Mutating a minibinder against TsaB

The target is TsaB, the type 1 dimerization subunit of the tRNA (adenosine(37)-N6)-threonylcarbamoyltransferase complex from Candidatus Limadaptatus.

Target sequence: MNILYLDTSQNVLTAGVLKGAENFPRSVDAGKNGHTRIILSEIDAALKEAGLDVSEIDAVAAVTGPGSFTGIRIGAATASALCRGTGAAKIAVTEFEIIAYNRAKAYAAVEAGRGNLYFAECEDGVPVRTGFIPAEEREGAEREHTFLFSPSGGRADTLARIAAEKAARGDFVTAFEPFYMRKSQAERNANEV

Starting binder sequence: DEEEEDLKLLEEFKEAVEKAAKENPGWARLFPDLIEEFIKEFNLEGATEEVYEEIKKFLKKLK

Computed backbone of the complex, before any changes:
């Protein structure tokens, strides 16, 4: 099975390929705003390194967040288009699953801006409870729990392993559902008073 | 602001698609899907009529 895995949720952009058990990772610092410019060329480079045409991809894994608003949008759109154009299956991976991978129990956290936190209580790498901690409550929460903000191993390798495991058990989604740190323009307009 | 950022992203993505087409003709069949999914994502962001017309013109160039 050939899996393309994409992480556009961070300043470092990952576009890698699993060709069966063989891993062809690519990670590059796209900066805060560089994802749009380089995502297609990085995917193409990863496919070339693996000796694959884009039509040979069986699944696309994409990081759905929480994370960079702009980066997740670009990644979700690109992954969706690839799946539509190739017939590849969709694999969704949350930031919490990356952070909690290969840990029996973890409180995974992502900065939500202005000192706020998104968190997930995870068991065996699976979020079982999610929530939000306002900045003013963060110090107290950090005294009660050790929050983890990154995976124990390399990010790209962790994403590749999760993607392979989900593919092996048929854990596919029908649509990517990005978790944005910001709501869409329409949602922001509707919810403001 | 968000609309201005969305317009910049659309321009950057259009340039990336154009560059990909020049560098690897094997991507050509995916370009309509790439552009349409990008438009769909930005429709949720309230993209303007001008942005839609610009993207339509761009899609005609990718034939």
């Amino acid at each position: 099975m050939n899996i393309l895995y994409l992480d556009t949720s961070q300043n470092v952009l990952t576009a890698g390929v699993l060709k069966g058990a063989e891993n062809f990772p690519r990670s590059v610092d796209a900066g805060k705003n560089g994802h749009t410019r380089i995502i297609l060329s990085e995917i193409d480079a990863a496919l070339k390194e693996a000796g694959l045409d884009v039509s040979e991809i069986d699944a696309v894994a994409a990081v759905t967040g929480p994370g960079s608003f702009t980066g997740i949008r670009i990644g979700a759109a690109t992954a969706s288009a690839l799946c539509r154009g190739t017939g590849a299956a969709k694999i969704a991976v949350t930031e919490f699953e990356i952070i909690a991978y290969n840990r029996a129990k973890a409180y995974a956290a992502v900065e939500a801006g202005r000192g706020n936190l998104y968190f997930a209580e995870c068991e065996d790498g699976v979020p079982v409870r999610t929530g939000f901690i306002p900045a003013e409550e963060r110090e107290g929460a950090e005294r009660e729990h050790t929050f983890l903000f990154s995976p124990s191993g390399g990010r790209a390798d962790t994403l590749a392993r999760i993607a392979a495991e989900k593919a092996a058990r048929g854990d596919f989604v029908t649509a990517f559902e990005p978790f944005y740190m910001r709501k869409s323009q329409a949602e922001r307009n509707a919810n403001e008073v | 602001d968000e609309e201005e950022e969305d317009l910049k992203l659309l321009e950057e993505f259009k340039e990336a698609v154009e560059k990909a087409a020049k560098e690897n003709p094997g991507w050509a069949r995916l370009f309509p899907d790439l552009i349409e999914e990008f438009i769909k994502e930005f429709n949720l962001e309230g993209a303007t009529e001008e942005v839609y017309e610009e993207i339509k013109k761009f899609l005609k160039k990718l034939k």

Every structure and outcome here is a computer prediction, not a laboratory measurement.

The first step, F42W in the binder's second helix, leaves the ranking essentially unchanged. The phenylalanine rests against target R73, while tryptophan also reaches I74 and adds a backbone hydrogen bond with R73. The extra contact brings no clear benefit, so the starting design remains the baseline, the best design so far.

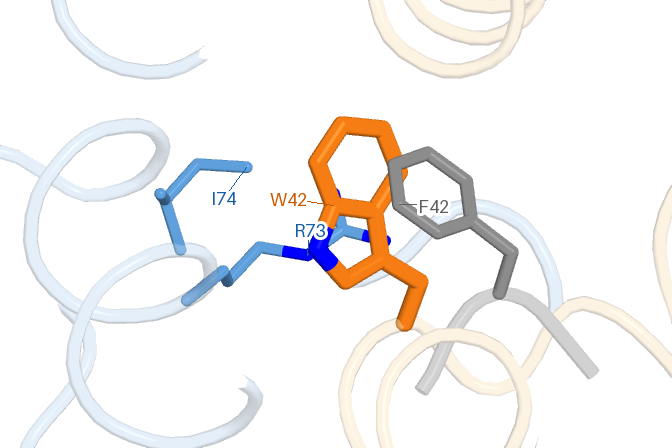
F42W beside target R73 and I74, with the old side chain gray, the new one orange and target residues blue. The close-ups each come from a single predicted structure, whose polar contacts are dashed; only those that persist from model to model count as bonds in the text.

W27L, also in the second helix, ranks worse. Tryptophan lies against target I43, D44 and L82 and hydrogen-bonds to D44, whereas the leucine variant cannot be placed reliably. Leucine is smaller and has no side-chain donor, and either loss could matter.

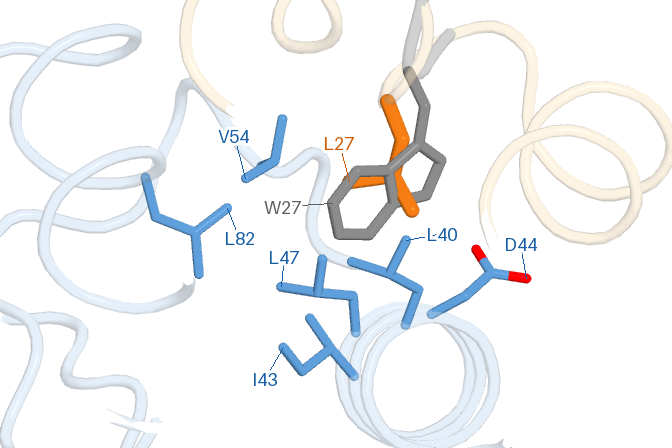
W27L among target L40, I43, D44, V54 and L82.

E45V, in the third helix, has a neutral predicted effect. Neither side chain keeps a lasting contact with the target. A salt bridge appears between binder R29 and target D53, but the baseline stays.

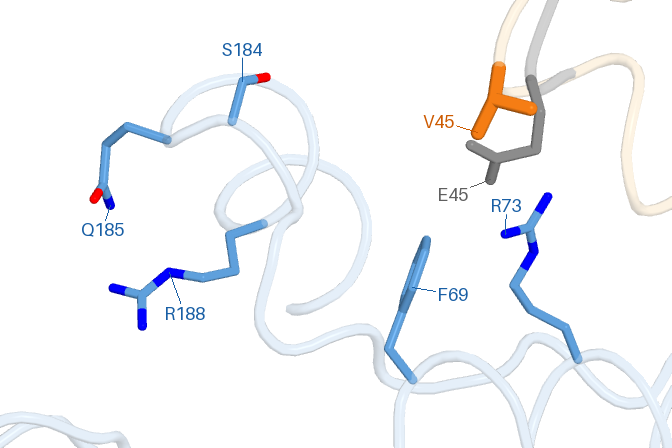
E45V with target F69, R73, S184, Q185 and R188.

With E12K, in the first helix, predicted affinity holds level. Glutamate forms a salt bridge with target R37, and lysine only grazes T36. Since even reversing the charge is tolerated, that bridge seems dispensable in the starting design.

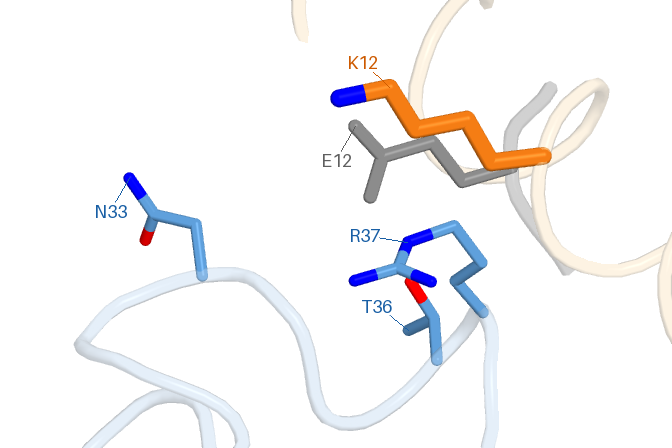
E12K near target N33, T36 and R37.

For F42Y, the predicted effect is negative. Phenylalanine's contact with target R73 gives way to an uncertain binding arrangement. The larger tryptophan is tolerated here, so the hydroxyl is a likelier cause than bulk, though no contact shows this.

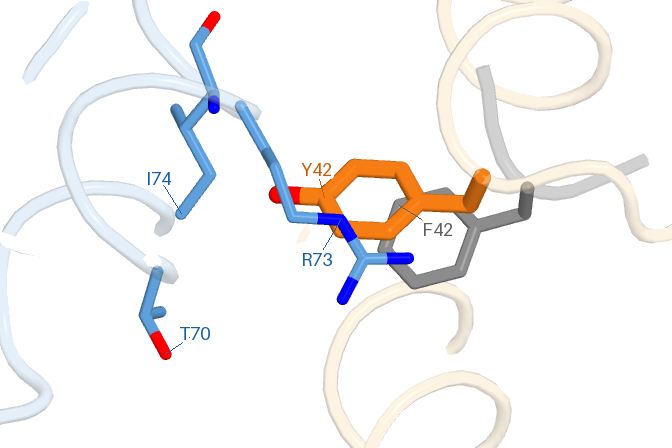
F42Y beside target T70, R73 and I74.

E12S ranks level with the baseline. Serine trades the salt bridge to target R37 for a hydrogen bond to T36, again suggesting that this position does not need a negative charge.

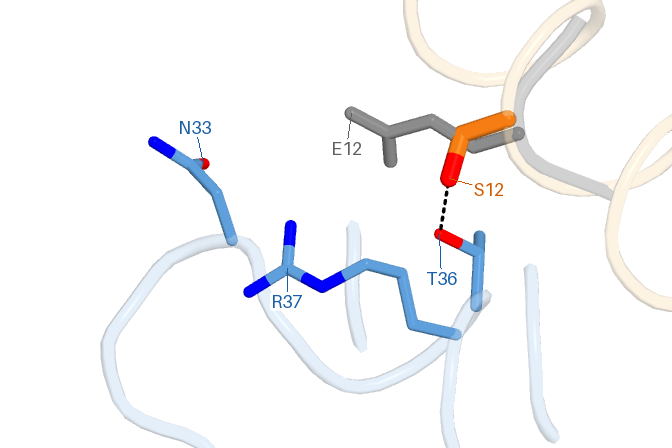
E12S near target N33, T36 and R37.

With A16N+A20V, both in the first helix, the modelled interface improves greatly. A16 simply touches target R37. Asparagine nestles against R37, I38 and L40, and hydrogen-bonds to the backbone of R37, I39, L40 and S41, as well as to the S41 side chain. Its amide can both donate and accept, which suits exposed backbone groups. V20 keeps alanine's contact with target L40 and extends to D44.

Nearby, binder F13 gains contact with target I39, and binder V17 with L40, while the salt bridge from binder D6 to target R73 disappears. The gain probably reflects a closer fit of the first helix, but it cannot be divided between the mutations. Both enter the baseline.

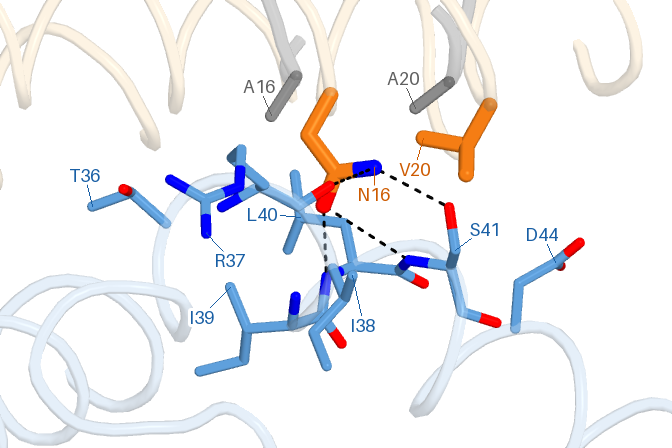
A16N+A20V along target T36 to S41 and D44.

E2Q+F42A ranks worse. Position 2, at the start of the first helix, only skims the target in either form. F42 now lies against target T70, R73 and I74, whereas alanine makes just a backbone hydrogen bond with R73. Losing the ring is a plausible cause, although it is not tested alone.

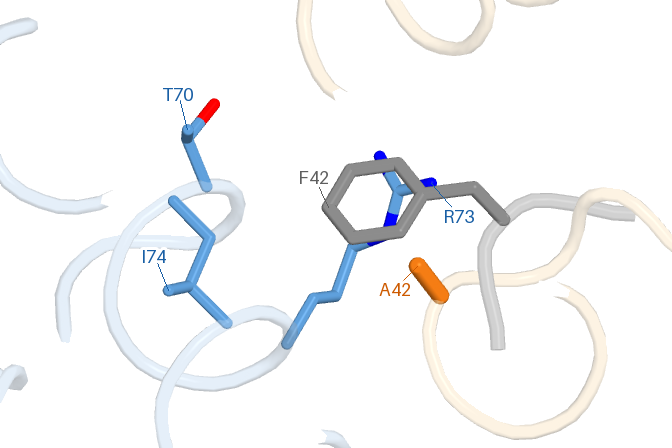
F42A beside target T70, R73 and I74.

Predicted affinity is much lower for F13L+E37R. In the first helix, F13 covers target T36, I39 and L40, but leucine reaches only L40. In the second, E37 forms a salt bridge with target R84, and arginine puts a positive charge there instead. Binder E36 loses its bridge to R84 too. Reduced packing and repulsion could both contribute.

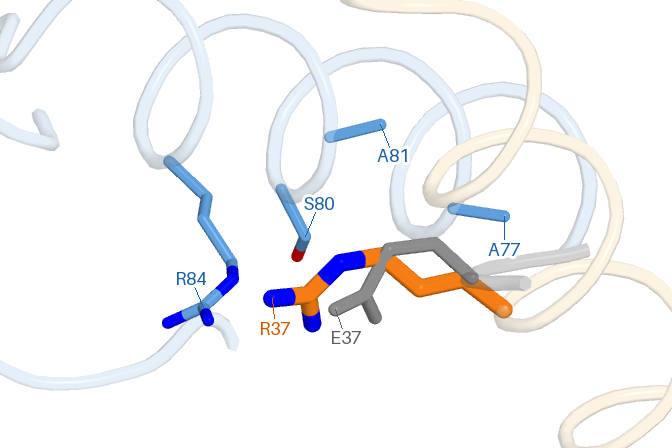
E37R facing target A77, S80, A81 and R84.

E12W has a strongly negative predicted effect. The baseline glutamate hydrogen-bonds to target T36 and pairs with R37; with tryptophan, no dependable complex emerges. Lysine and serine are tolerated, so the bulky ring may be the trouble, though those two were tested before N16 and V20 arrived.

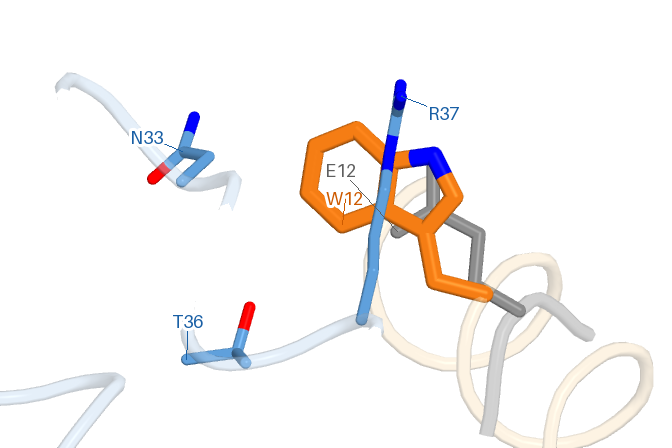
E12W near target N33, T36 and R37.

With L34Q, in the second helix, the modelled interface deteriorates sharply. Leucine sits among target L40, T78 and A81. Glutamine gains a hydrogen bond to the T78 backbone but loses L40. That bond apparently cannot repay the cost of putting an amide in a largely nonpolar site.

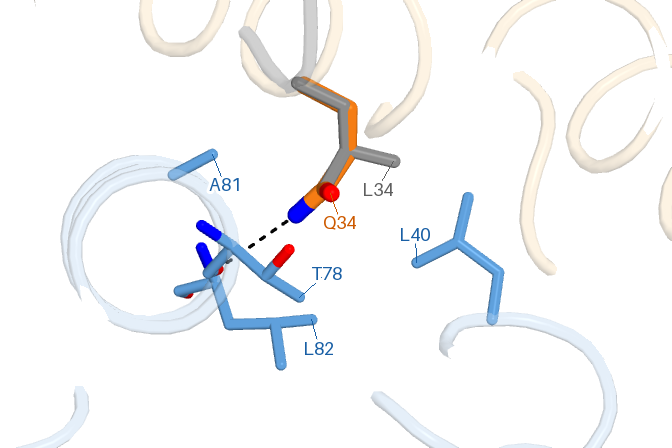
L34Q among target L40, T78, A81 and L82.

L9N+E37N ranks worse. Position 9, in the first helix, touches target T36 either way. N37 hydrogen-bonds to target R84 and the A77 backbone, but gives up glutamate's salt bridge and its contact with S80, and the bridge from binder E36 again goes. This hints that R84 prefers an acidic partner, though L9N may share the cost.

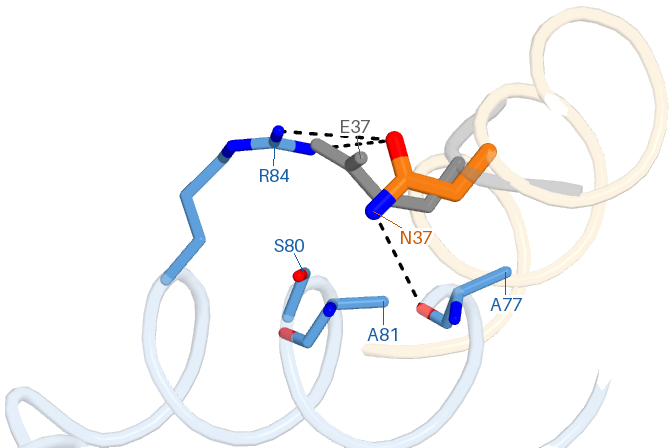
E37N facing target A77, S80, A81 and R84.

For W27V+E41I, both in the second helix, predicted affinity falls steeply. In the baseline, W27 spans target L40, I43, D44, V54 and L82, while E41 lies along R73 and A77 and hydrogen-bonds to Y180. The variant has no trustworthy placement to compare. The result agrees with W27L, but the share due to E41I is unknown.

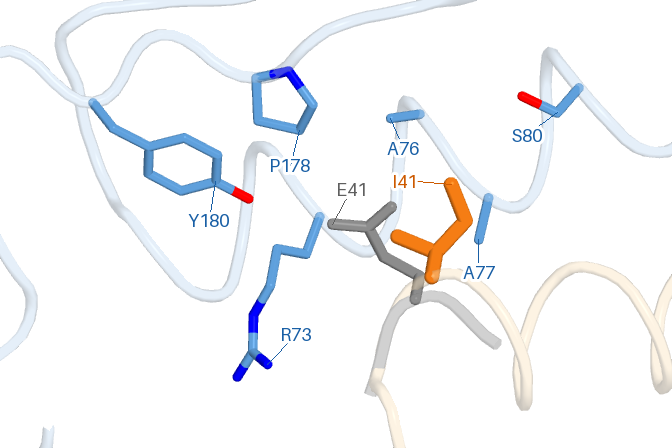
E41I near target R73, A76, A77, S80, P178 and Y180.

F13Y has a positive predicted effect. Tyrosine preserves the ring's contacts with target T36, I39 and L40 and adds a hydrogen bond to T78. Binder E41 loses its hydrogen bonds to target R73 and Y180, yet the new hydroxyl seems to compensate by finding a polar partner beside a nonpolar patch. Y13 joins the baseline.

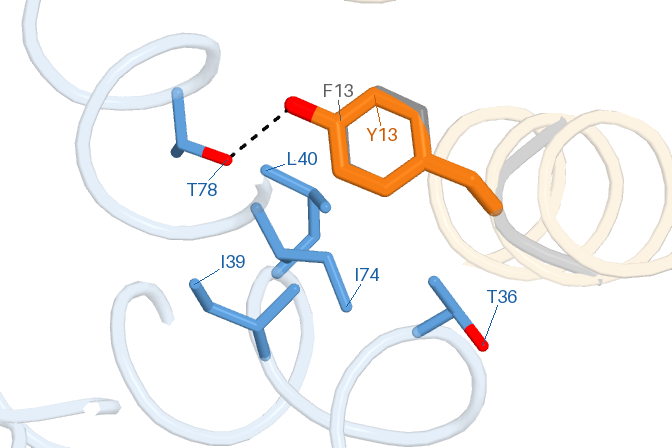
F13Y among target T36, I39, L40, I74 and T78.

The modelled interface deteriorates with D6Y+L30V. In the first helix, D6 only brushes target R73, whereas tyrosine hydrogen-bonds to it. In the second, L30 reaches target V54, G85 and T86, but the shorter valine meets only L82. The salt bridge from binder E23 to target K48 also goes. Lost reach at position 30 may be responsible, but neither mutation is isolated.

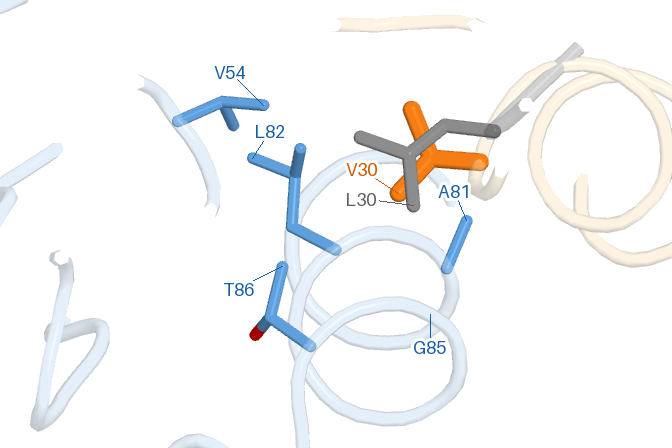
L30V near target V54, A81, L82, G85 and T86.

V51I makes no appreciable difference to the ranking and is not kept. This third-helix position stays clear of the target with either side chain.

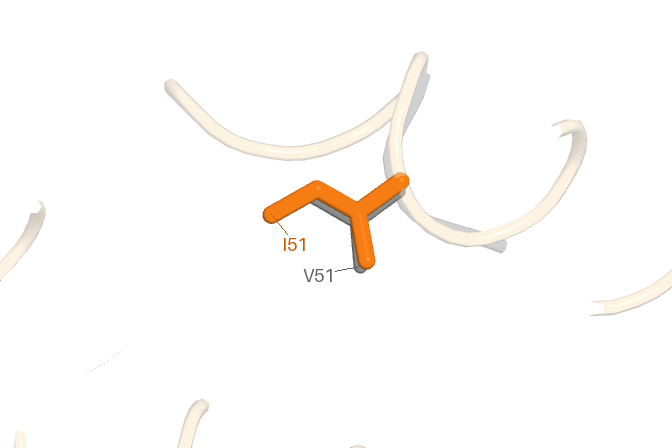
V51I, with no target residue close enough to draw.

N16M lowers predicted affinity. Methionine still touches target R37, L40 and S41, but makes none of asparagine's hydrogen bonds. Binder Y13 also loses contact with target L40, and binder V20 with D44. This single mutation suggests that the amide's bonding matters beyond simply filling space.

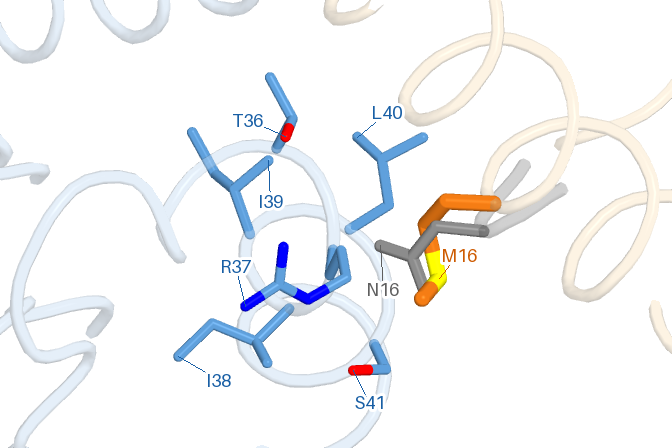
N16M along target T36 to S41.

The best design overall carries F13Y+A16N+A20V. It ranks far better than the start, and its interface is predicted with confidence.

Final binder sequence: DEEEEDLKLLEEYKENVEKVAKENPGWARLFPDLIEEFIKEFNLEGATEEVYEEIKKFLKKLK

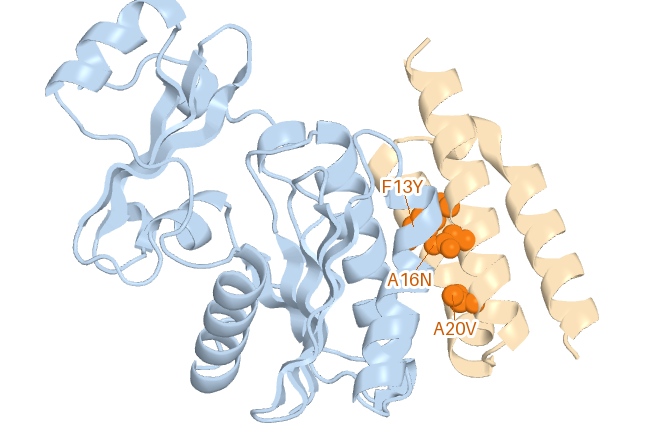
The final complex, with the target pale blue, the binder pale orange and the side chains that differ from the start as orange spheres.

Against this target, the predictions favor nonpolar packing around target L40, supported by well-placed hydrogen bonds. On the binder's first helix, that means asparagine at 16 to engage the target backbone from R37 to S41, and tyrosine at 13 to cover the patch and reach T78. Valine at 20 fits alongside, though its separate value is untested.

On the second helix, the predictions favor tryptophan at 27, leucine at 34, and phenylalanine at 42, where tryptophan is also tolerated in the starting design. Evidence from paired mutations points more tentatively to leucine at 30 and to glutamate at 37, facing target R84. The changes to avoid are a smaller side chain at 27, glutamine at 34, methionine at 16, tryptophan at 12, tyrosine at 42 and, probably, a positive charge next to target R84. The third-helix mutations at 45 and 51, which make no lasting target contact, offer no predicted gain.